# Fitting an antibody to the strands and loops of DapX

This site on DapX, a protein from Pseudomonadota, poses a problem of mixed chemistry. Its strands place greasy leucine and isoleucine side chains among polar glutamines, while its loops carry negatively charged aspartates. A binder has to cover nonpolar surface without leaving polar groups buried and unpaired.

Target sequence: MNVISAGLDKSATDAANRAQNRASTTMDVQSAADDTGLPMLVVRGPFNVVWQRLPAALEKVGMKVTDSTRSQGNMAVTYKPLSDSDWQELGASDPGLASGDYKLQVGDLDNRSSLQFIDPKGHTLTQSQNDALVAVFQAAFSK

Starting antibody Fv: VH: QVQLVQSGAEVKKPGASVKVSCKAFGYTFTNYVMHWVRQAPGQGLEWVGWINGSSGDTNYAQKFQGRVTMTRDTSISTAYMELSRLRSDDTAVYYCARDQRPFQTFDIWGQGTMVTVSS VL: DIQMTQSPSSVSASVGDRVTIACRASESSIWFLNWYQQRPGKAPQLLIYAASNLQSGVPSRFSGSGSGTDFTLTINSLQPEDFATYYCQQSKGDTFTFGGGTKLEIK

Folding the sequences together gives this model.
């Protein structure tokens, strides 16, 4: 039973039926590693929902999509770090990534999706960098 | 371990079709894209196309549009490539290869399936 | 489709030599450039990914470099097991292309 309501003011059935839909504006984001040990973020949502919401979430965190190929799950993004006050307004900390052109690979994990960034030098993020993006994207998907 | 095991060699006449299978072991089939790559005797590698294990979406090299069909059966972790209206210049070893993300590399290859087209 | 041109098509070299293989893309818009080794009668094996990163287990005598349209695979101090055919492979969105191959033969 996936209930969000508090106390005695809503039936469990109503909350359970709507828990998935109410969570549609807020997605759980976790840090993980793929089968080969490379860092990835895991977003709780099917690929088509996460793909659709990604451009807006990316813009909130200073990343602009410049090209995409949905059938391969690829996005080219340009990153310009937000100001300190803009990070604070988002409710996150500056993840410390360099500005520049990133590649983003979005993977389909059935009812979840993976995000893997490749930096301007052609490397995956370190685990520390990937971990720093959890709160960033958690905030970006909240709204 | 992680491996790809392909169906056995095929001998076909011009105009026929062939369907090659590629069964995946040791990893979650639906998390990956599977490619097909062929190599005619004494020649280089030629990309044929890919199929997404989860969605079933495909994309084919332009040379094979209209003659190739890629499918998969997720319940048995198997990808298929069917090539129709065979010609003698379709004689080749056909490989399946897993697309290792995020760099779009072919990190695991099947053993290859020889398809011979002769009259 | 993007064309990948490898040169030379073949090269003869001795154990201990340094060999350089070039790969040129017809456009600079490729996303990744990867290198494979194929020994006779075997499936290809990944050597280098994203132009310059060694795959796990690949000896450090292999290196890759390049960007844009021009890429290079270098083998320092050739060993007997390095005599094989080498292929570059590009990806751009949902399409993929191999170079024509470079056969490295013992002199």
């Amino acid at each position: 039973m996936n209930v969000i309501s508090a106390g005695l003011d809503k039936s469990a059935t109503d909350a359970a039926n709507r828990a998935q839909n109410r969570a549609s504006t807020t997605m759980d984001v976790q840090s993980a590693a793929d089968d080969t040990g490379l860092p990835m973020l895991v977003v709780r949502g099917p690929f088509n929902v996460v793909w659709q919401r990604l451009p807006a979430a990316l813009e909130k965190v200073g990343m602009k999509v410049t090209d995409s190929t949905r059938s391969q799950g690829n996005m080219a993004v340009t990153y310009k770090p937000l100001s300190d006050s803009d990070w604070q307004e988002l409710g996150a900390s500056d993840p410390g990534l360099a500005s520049g052109d990133y590649k983003l690979q979005v993977g389909d994990l059935d009812n979840r999706s993976s995000l893997q960034f490749i930096d301007p030098k052609g490397h995956t993020l370190t685990q520390s960098q990937n971990d720093a993006l959890v709160a960033v994207f958690q905030a970006a998907f909240s709204k | 371990q992680v491996q790809l095991v392909q169906s056995g060699a095929e001998v076909k006449k011009p105009g026929a079709s062939v369907k090659v299978s590629c069964k995946a072991f040791g990893y979650t089939f639906t998390n990956y894209v599977m490619h097909w790559v062929r190599q005619a005797p004494g020649q280089g590698l030629e990309w044929v196309g890919w199929i997404n294990g989860s969605s079933g979406d495909t994309n084919y090299a332009q040379k094979f549009q209209g003659r190739v069909t890629m499918t998969r059966d997720t319940s048995i972790s198997t990808a298929y490539m069917e090539l129709s209206r065979l010609r003698s210049d379709d004689t080749a070893v056909y490989y399946c290869a897993r697309d290792q993300r995020p760099f779009q590399t072919f990190d695991i290859w099947g053993q290859g399936t020889m398809v011979t087209v002769s009259s | 489709d993007i064309q990948m041109t490898q040169s030379p098509s073949s090269v003869s070299a001795s154990v201990g030599d340094r060999v350089t293989i070039a790969c040129r893309a017809s456009e600079s818009s490729i996303w990744f450039l990867n290198w494979y080794q194929q020994r006779p009668g075997k499936a290809p094996q990944l050597l280098i990914y994203a132009a310059s990163n060694l795959q796990s287990g690949v000896p450090s005598r292999f290196s890759g470099s390049g960007s844009g349209t021009d890429f290079t695979l270098t083998i320092n101090s050739l060993q007997p097991e390095d005599f094989a055919t080498y292929y570059c492979q590009q990806s751009k969105g949902d399409t993929f292309t191999f170079g024509g191959g470079t056969k490295l033969e013992i002199k």

All structures and changes in binding described here are predicted, not measured. Residues are numbered sequentially along each chain, not by an antibody convention. Each variant is made from and compared with the reference, the best design so far, which is initially the starting Fv.

## Heavy-chain CDR-H3 and CDR-H1

One would expect the heavy-chain Arg101His variant to bind DapX more weakly than the reference. In CDR-H3, arginine hydrogen-bonds to target Gln105 and to the side chain and backbone of target Gln72. Histidine still bonds to and rests against Gln105 but loses Gln72, probably for lack of reach. A new bond from the light-chain Gly93 backbone to target Asn74 does not compensate.

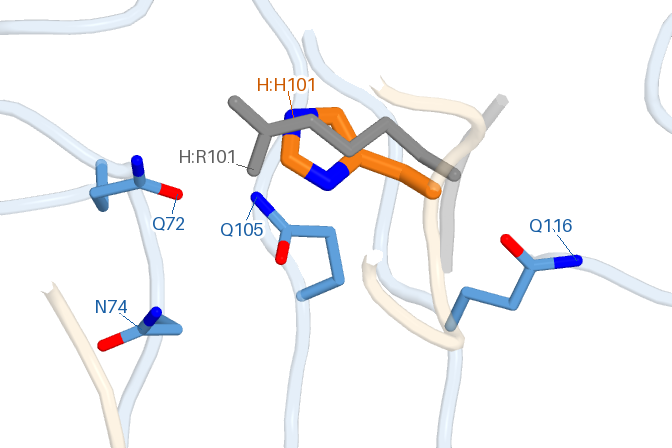
Heavy-chain Arg101His, with the old side chain in gray, the new in orange, and target Gln72, Asn74, Gln105 and Gln116 in blue. Only one of the repeated predictions is pictured each time, with dashes for its possible hydrogen bonds; the text counts only contacts that most of the models share.

Predicted binding by the heavy-chain Phe103Pro variant trails far behind that of the reference. The phenylalanine ring lies against target Ile118 and Thr124, whereas proline cannot be placed with confidence. Losing the ring and constraining the CDR-H3 backbone may both contribute.

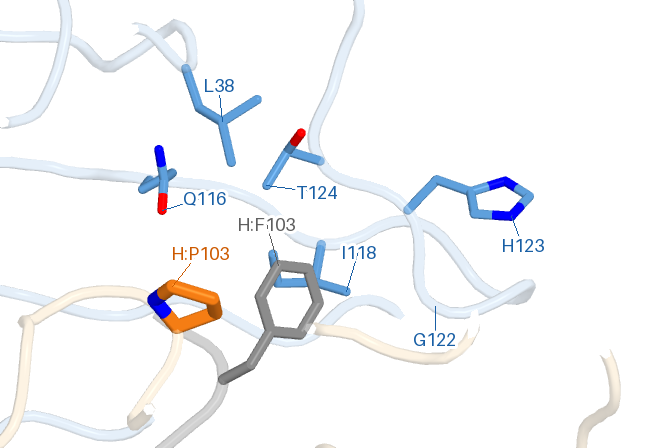
Heavy-chain Phe103Pro, with target Leu38, Ile118 and Thr124.

As a result of heavy-chain Asn31His, predicted affinity is gained. Both side chains at this CDR-H1 position lean on target Leu109, but histidine adds a hydrogen bond to target Asp110. Offering a donor to that acidic loop residue plausibly explains the gain, and this variant becomes the reference.

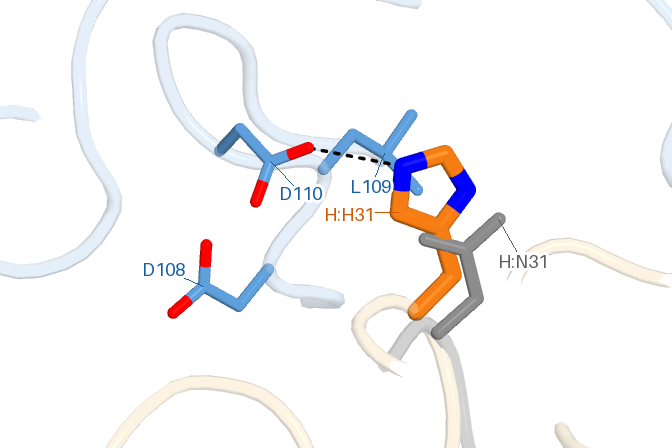
Heavy-chain Asn31His, with target Asp108, Leu109 and Asp110.

The heavy-chain Phe103Met variant is expected to bind less tightly than the new reference. Methionine still meets target Ile118 and Thr124, but a flexible chain may cover them less well than a flat ring. Contacts also shift elsewhere: new ones form with target Ser71 and Gly122, while heavy-chain Arg101 and Gln104 lose hydrogen bonds to the target Gln72 side chain.

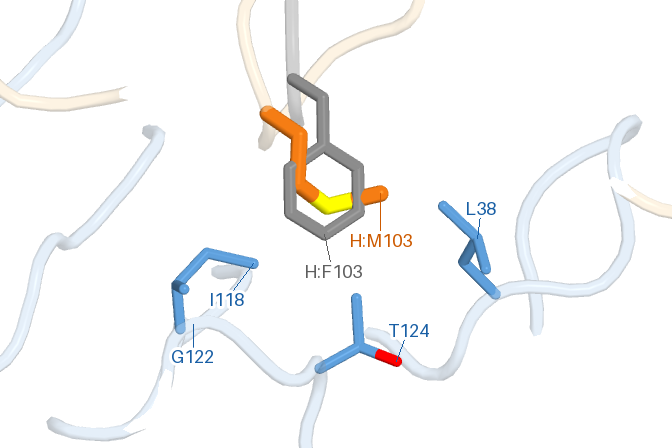
Heavy-chain Phe103Met, with target Leu38, Ile118, Gly122 and Thr124.

Modelled binding by the heavy-chain His31Asp variant falls far short of the reference. The contact with target Leu109 and the bond to Asp110 both disappear, leaving only a glancing approach to target Asp108. The new carboxylate is probably repelled by these aspartates, and histidine stays.

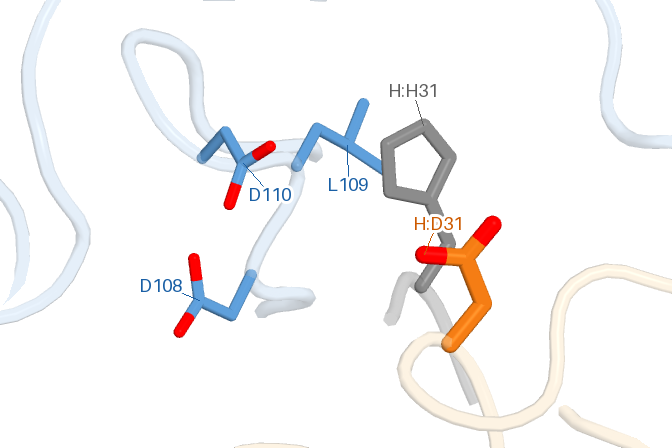
Heavy-chain His31Asp, with target Asp108, Leu109 and Asp110.

With heavy-chain Pro102Gln, a great deal of predicted affinity is lost. This CDR-H3 proline nestles against target Gln105, Gln116, Ile118 and Thr124. Glutamine keeps only Gln116 of these and finds a hydrogen bond to target Asp34, while heavy-chain Arg101 loses its bond to the target Gln72 side chain. The new polar contact seems a poor exchange for a compact, rigid ring.

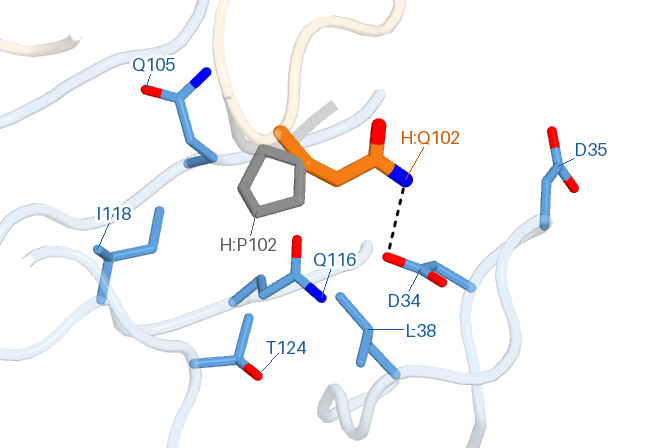
Heavy-chain Pro102Gln, with target Asp34, Gln105, Gln116 and Ile118.

One would expect the heavy-chain Val33Ile variant to bind more tightly than the reference. Valine, in CDR-H1, has no consistent contact with DapX, and isoleucine, larger by a methylene, just grazes the target's helical Ser71 and Gln72. It may fill a small gap, though such faint contact is thin evidence. The replacement joins heavy-chain His31 in the reference.

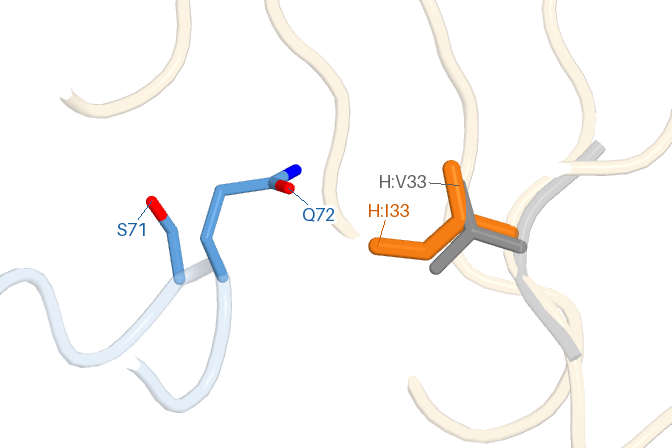
Heavy-chain Val33Ile, with target Ser71 and Gln72.

## The light-chain loops

Computed binding by the light-chain Trp31Val variant lags far behind that of the reference. This CDR-L1 tryptophan spreads across the target strand residues Asn74, Met75, Ala76 and Lys103, and its backbone hydrogen-bonds to that lysine. Valine retains only the packing against Lys103, presumably being too small to span the patch. Heavy-chain Thr30 also loses a hydrogen bond to target Asp110.

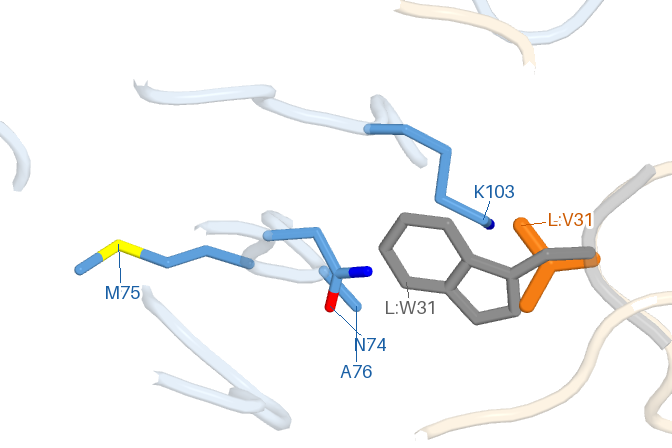
Light-chain Trp31Val, with target Asn74, Met75, Ala76 and Lys103.

The light-chain Ser29Asn replacement brings a gain in predicted affinity. Neither residue at this CDR-L1 position keeps in contact with DapX, and light-chain Asp94 loses its hydrogen bond to target Ser71, so the contacts do not explain the result. The replacement is carried into the reference.

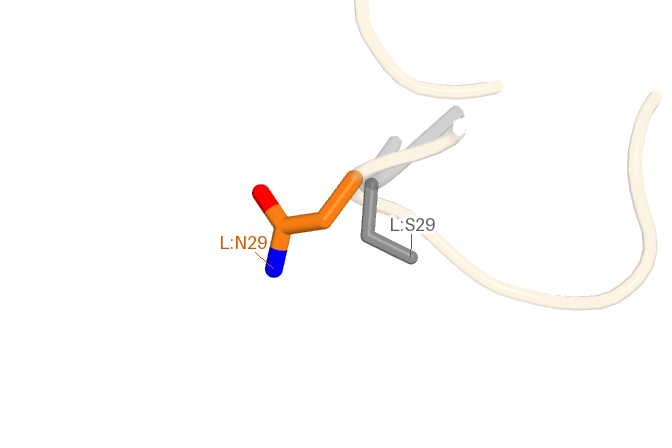
Light-chain Ser29Asn, with no target residue near enough to be shown.

The light-chain Phe96Tyr variant is expected to bind about as tightly as the reference. In CDR-L3, phenylalanine presses against target Gln72, whereas tyrosine hydrogen-bonds to it, and light-chain Asp94 regains its bond to target Ser71. Polar groups must shed water to pair up, which may cancel the benefit. Phenylalanine is kept.

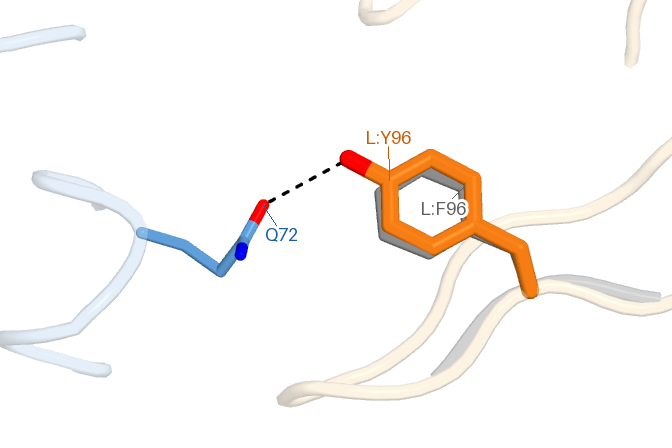
Light-chain Phe96Tyr, with target Gln72.

## The middle and flanks of CDR-H3

Predicted binding by the heavy-chain Pro102Asp variant falls far below that of the reference. Proline sits against target Gln105, Gln116 and Ile118, while aspartate's position is too uncertain to assign contacts. Taken with the glutamine variant, this suggests that the site favors proline's shape and nonpolar surface over a polar side chain.

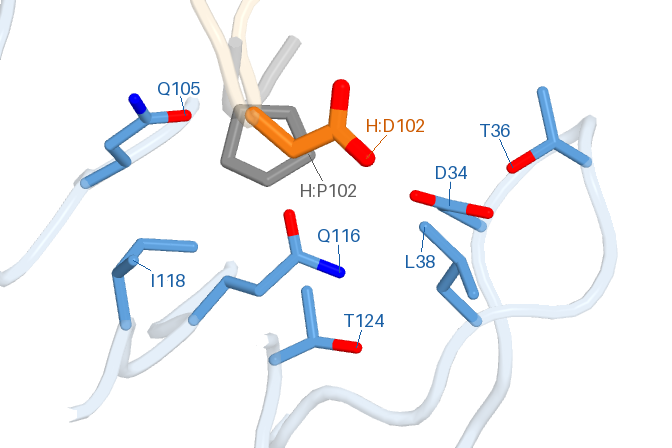
Heavy-chain Pro102Asp, with target Asp34, Gln105, Gln116 and Ile118.

As a result of heavy-chain Gln104Asn, computed affinity is essentially neither gained nor lost. The shorter amide still hydrogen-bonds to target Gln72. Heavy-chain Arg101 gives up its bonds to target Gln72 and Gln105 and settles against target Gly107, while light-chain Asp94 bonds to target Ser71. These shifts may offset one another, and the reference keeps glutamine.

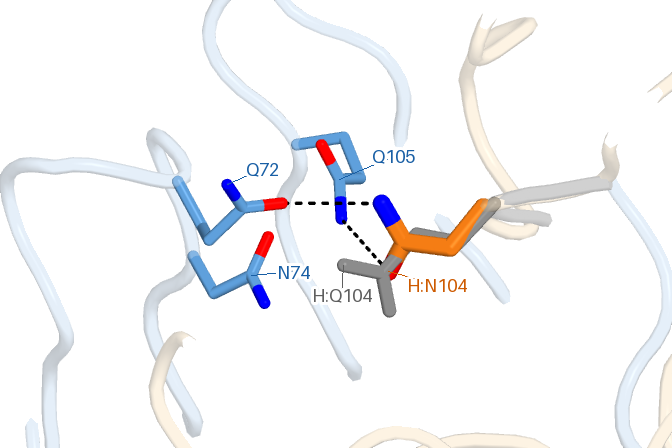
Heavy-chain Gln104Asn, with target Gln72, Asn74 and Gln105.

One would expect the heavy-chain Asp99Ser variant to hold DapX about as tightly as the reference does. Aspartate only brushes target Gln72, and serine makes no lasting contact. Heavy-chain Arg101 again trades its hydrogen bonds for contact with target Gly107, so lost bonds alone may not explain the earlier histidine result at position 101. Aspartate stays.

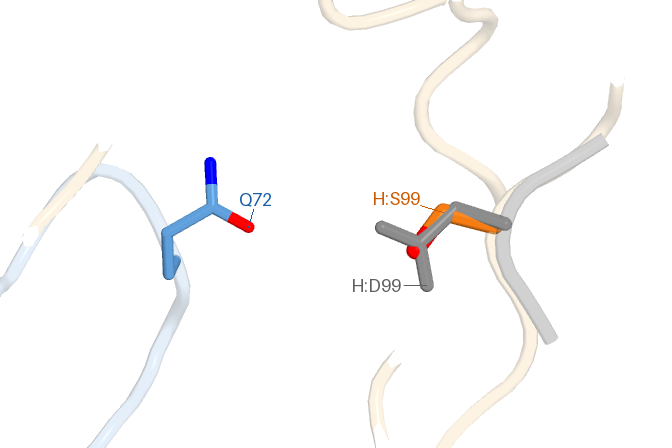
Heavy-chain Asp99Ser, with target Gln72.

## The first CDR of each chain

Modelled binding by the heavy-chain Tyr32His variant resembles that of the reference. Tyrosine hydrogen-bonds to the target loop residue Asp35, which histidine scarcely reaches. The bond may be dispensable because heavy-chain Arg98 and Gln100 also engage that aspartate. The replacement is not carried forward.

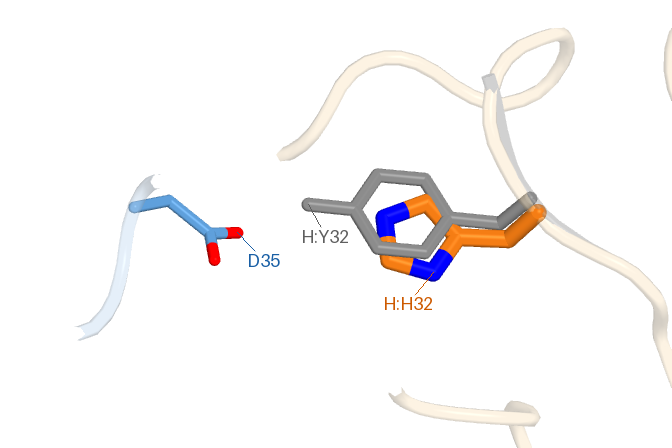
Heavy-chain Tyr32His, with target Asp35.

With light-chain Trp31Ser, predicted affinity is lost. Tryptophan's coverage of target Asn74, Met75, Ala76 and Lys103 dwindles to a faint touch on the lysine, and heavy-chain Thr30 again loses its bond to target Asp110. As with valine, reduced surface is the likely cause, although the contacts do not explain why serine costs less. Tryptophan remains.

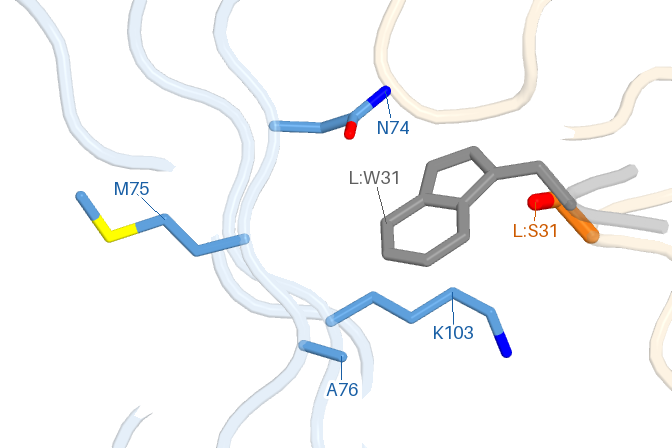
Light-chain Trp31Ser, with target Asn74, Met75, Ala76 and Lys103.

## The whole interface

The best design combines heavy-chain Asn31His/Val33Ile with light-chain Ser29Asn. It is predicted to bind far better than the starting Fv, with a confidently modelled interface.

Its sequence: VH: QVQLVQSGAEVKKPGASVKVSCKAFGYTFTHYIMHWVRQAPGQGLEWVGWINGSSGDTNYAQKFQGRVTMTRDTSISTAYMELSRLRSDDTAVYYCARDQRPFQTFDIWGQGTMVTVSS VL: DIQMTQSPSSVSASVGDRVTIACRASESNIWFLNWYQQRPGKAPQLLIYAASNLQSGVPSRFSGSGSGTDFTLTINSLQPEDFATYYCQQSKGDTFTFGGGTKLEIK

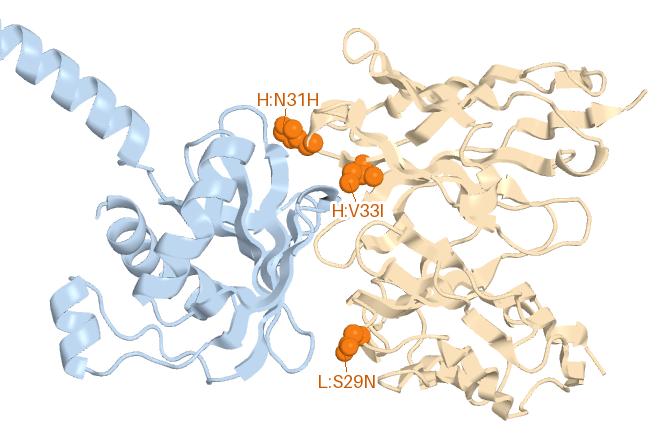
The whole complex, with DapX in pale blue, the antibody in pale orange, and side chains that differ from the start as orange spheres.

The predictions favor rings laid over the target's strands: heavy-chain Pro102 and Phe103 around target Ile118, and light-chain Trp31 across target Asn74, Met75, Ala76 and Lys103. They prefer the long arginine to histidine at heavy-chain 101, beside target Gln72 and Gln105. At heavy-chain 31 they favor histidine, which can both lean on target Leu109 and bond to Asp110. Heavy-chain Ile33 and light-chain Asn29 help for less evident reasons, while heavy-chain 32, 99 and 104 and light-chain 96 each tolerate the replacement tried.

What the predictions disfavor is an acid facing target Asp108 and Asp110, a polar substitute for the CDR-H3 proline, and a smaller or more flexible side chain in place of heavy-chain Phe103 or light-chain Trp31.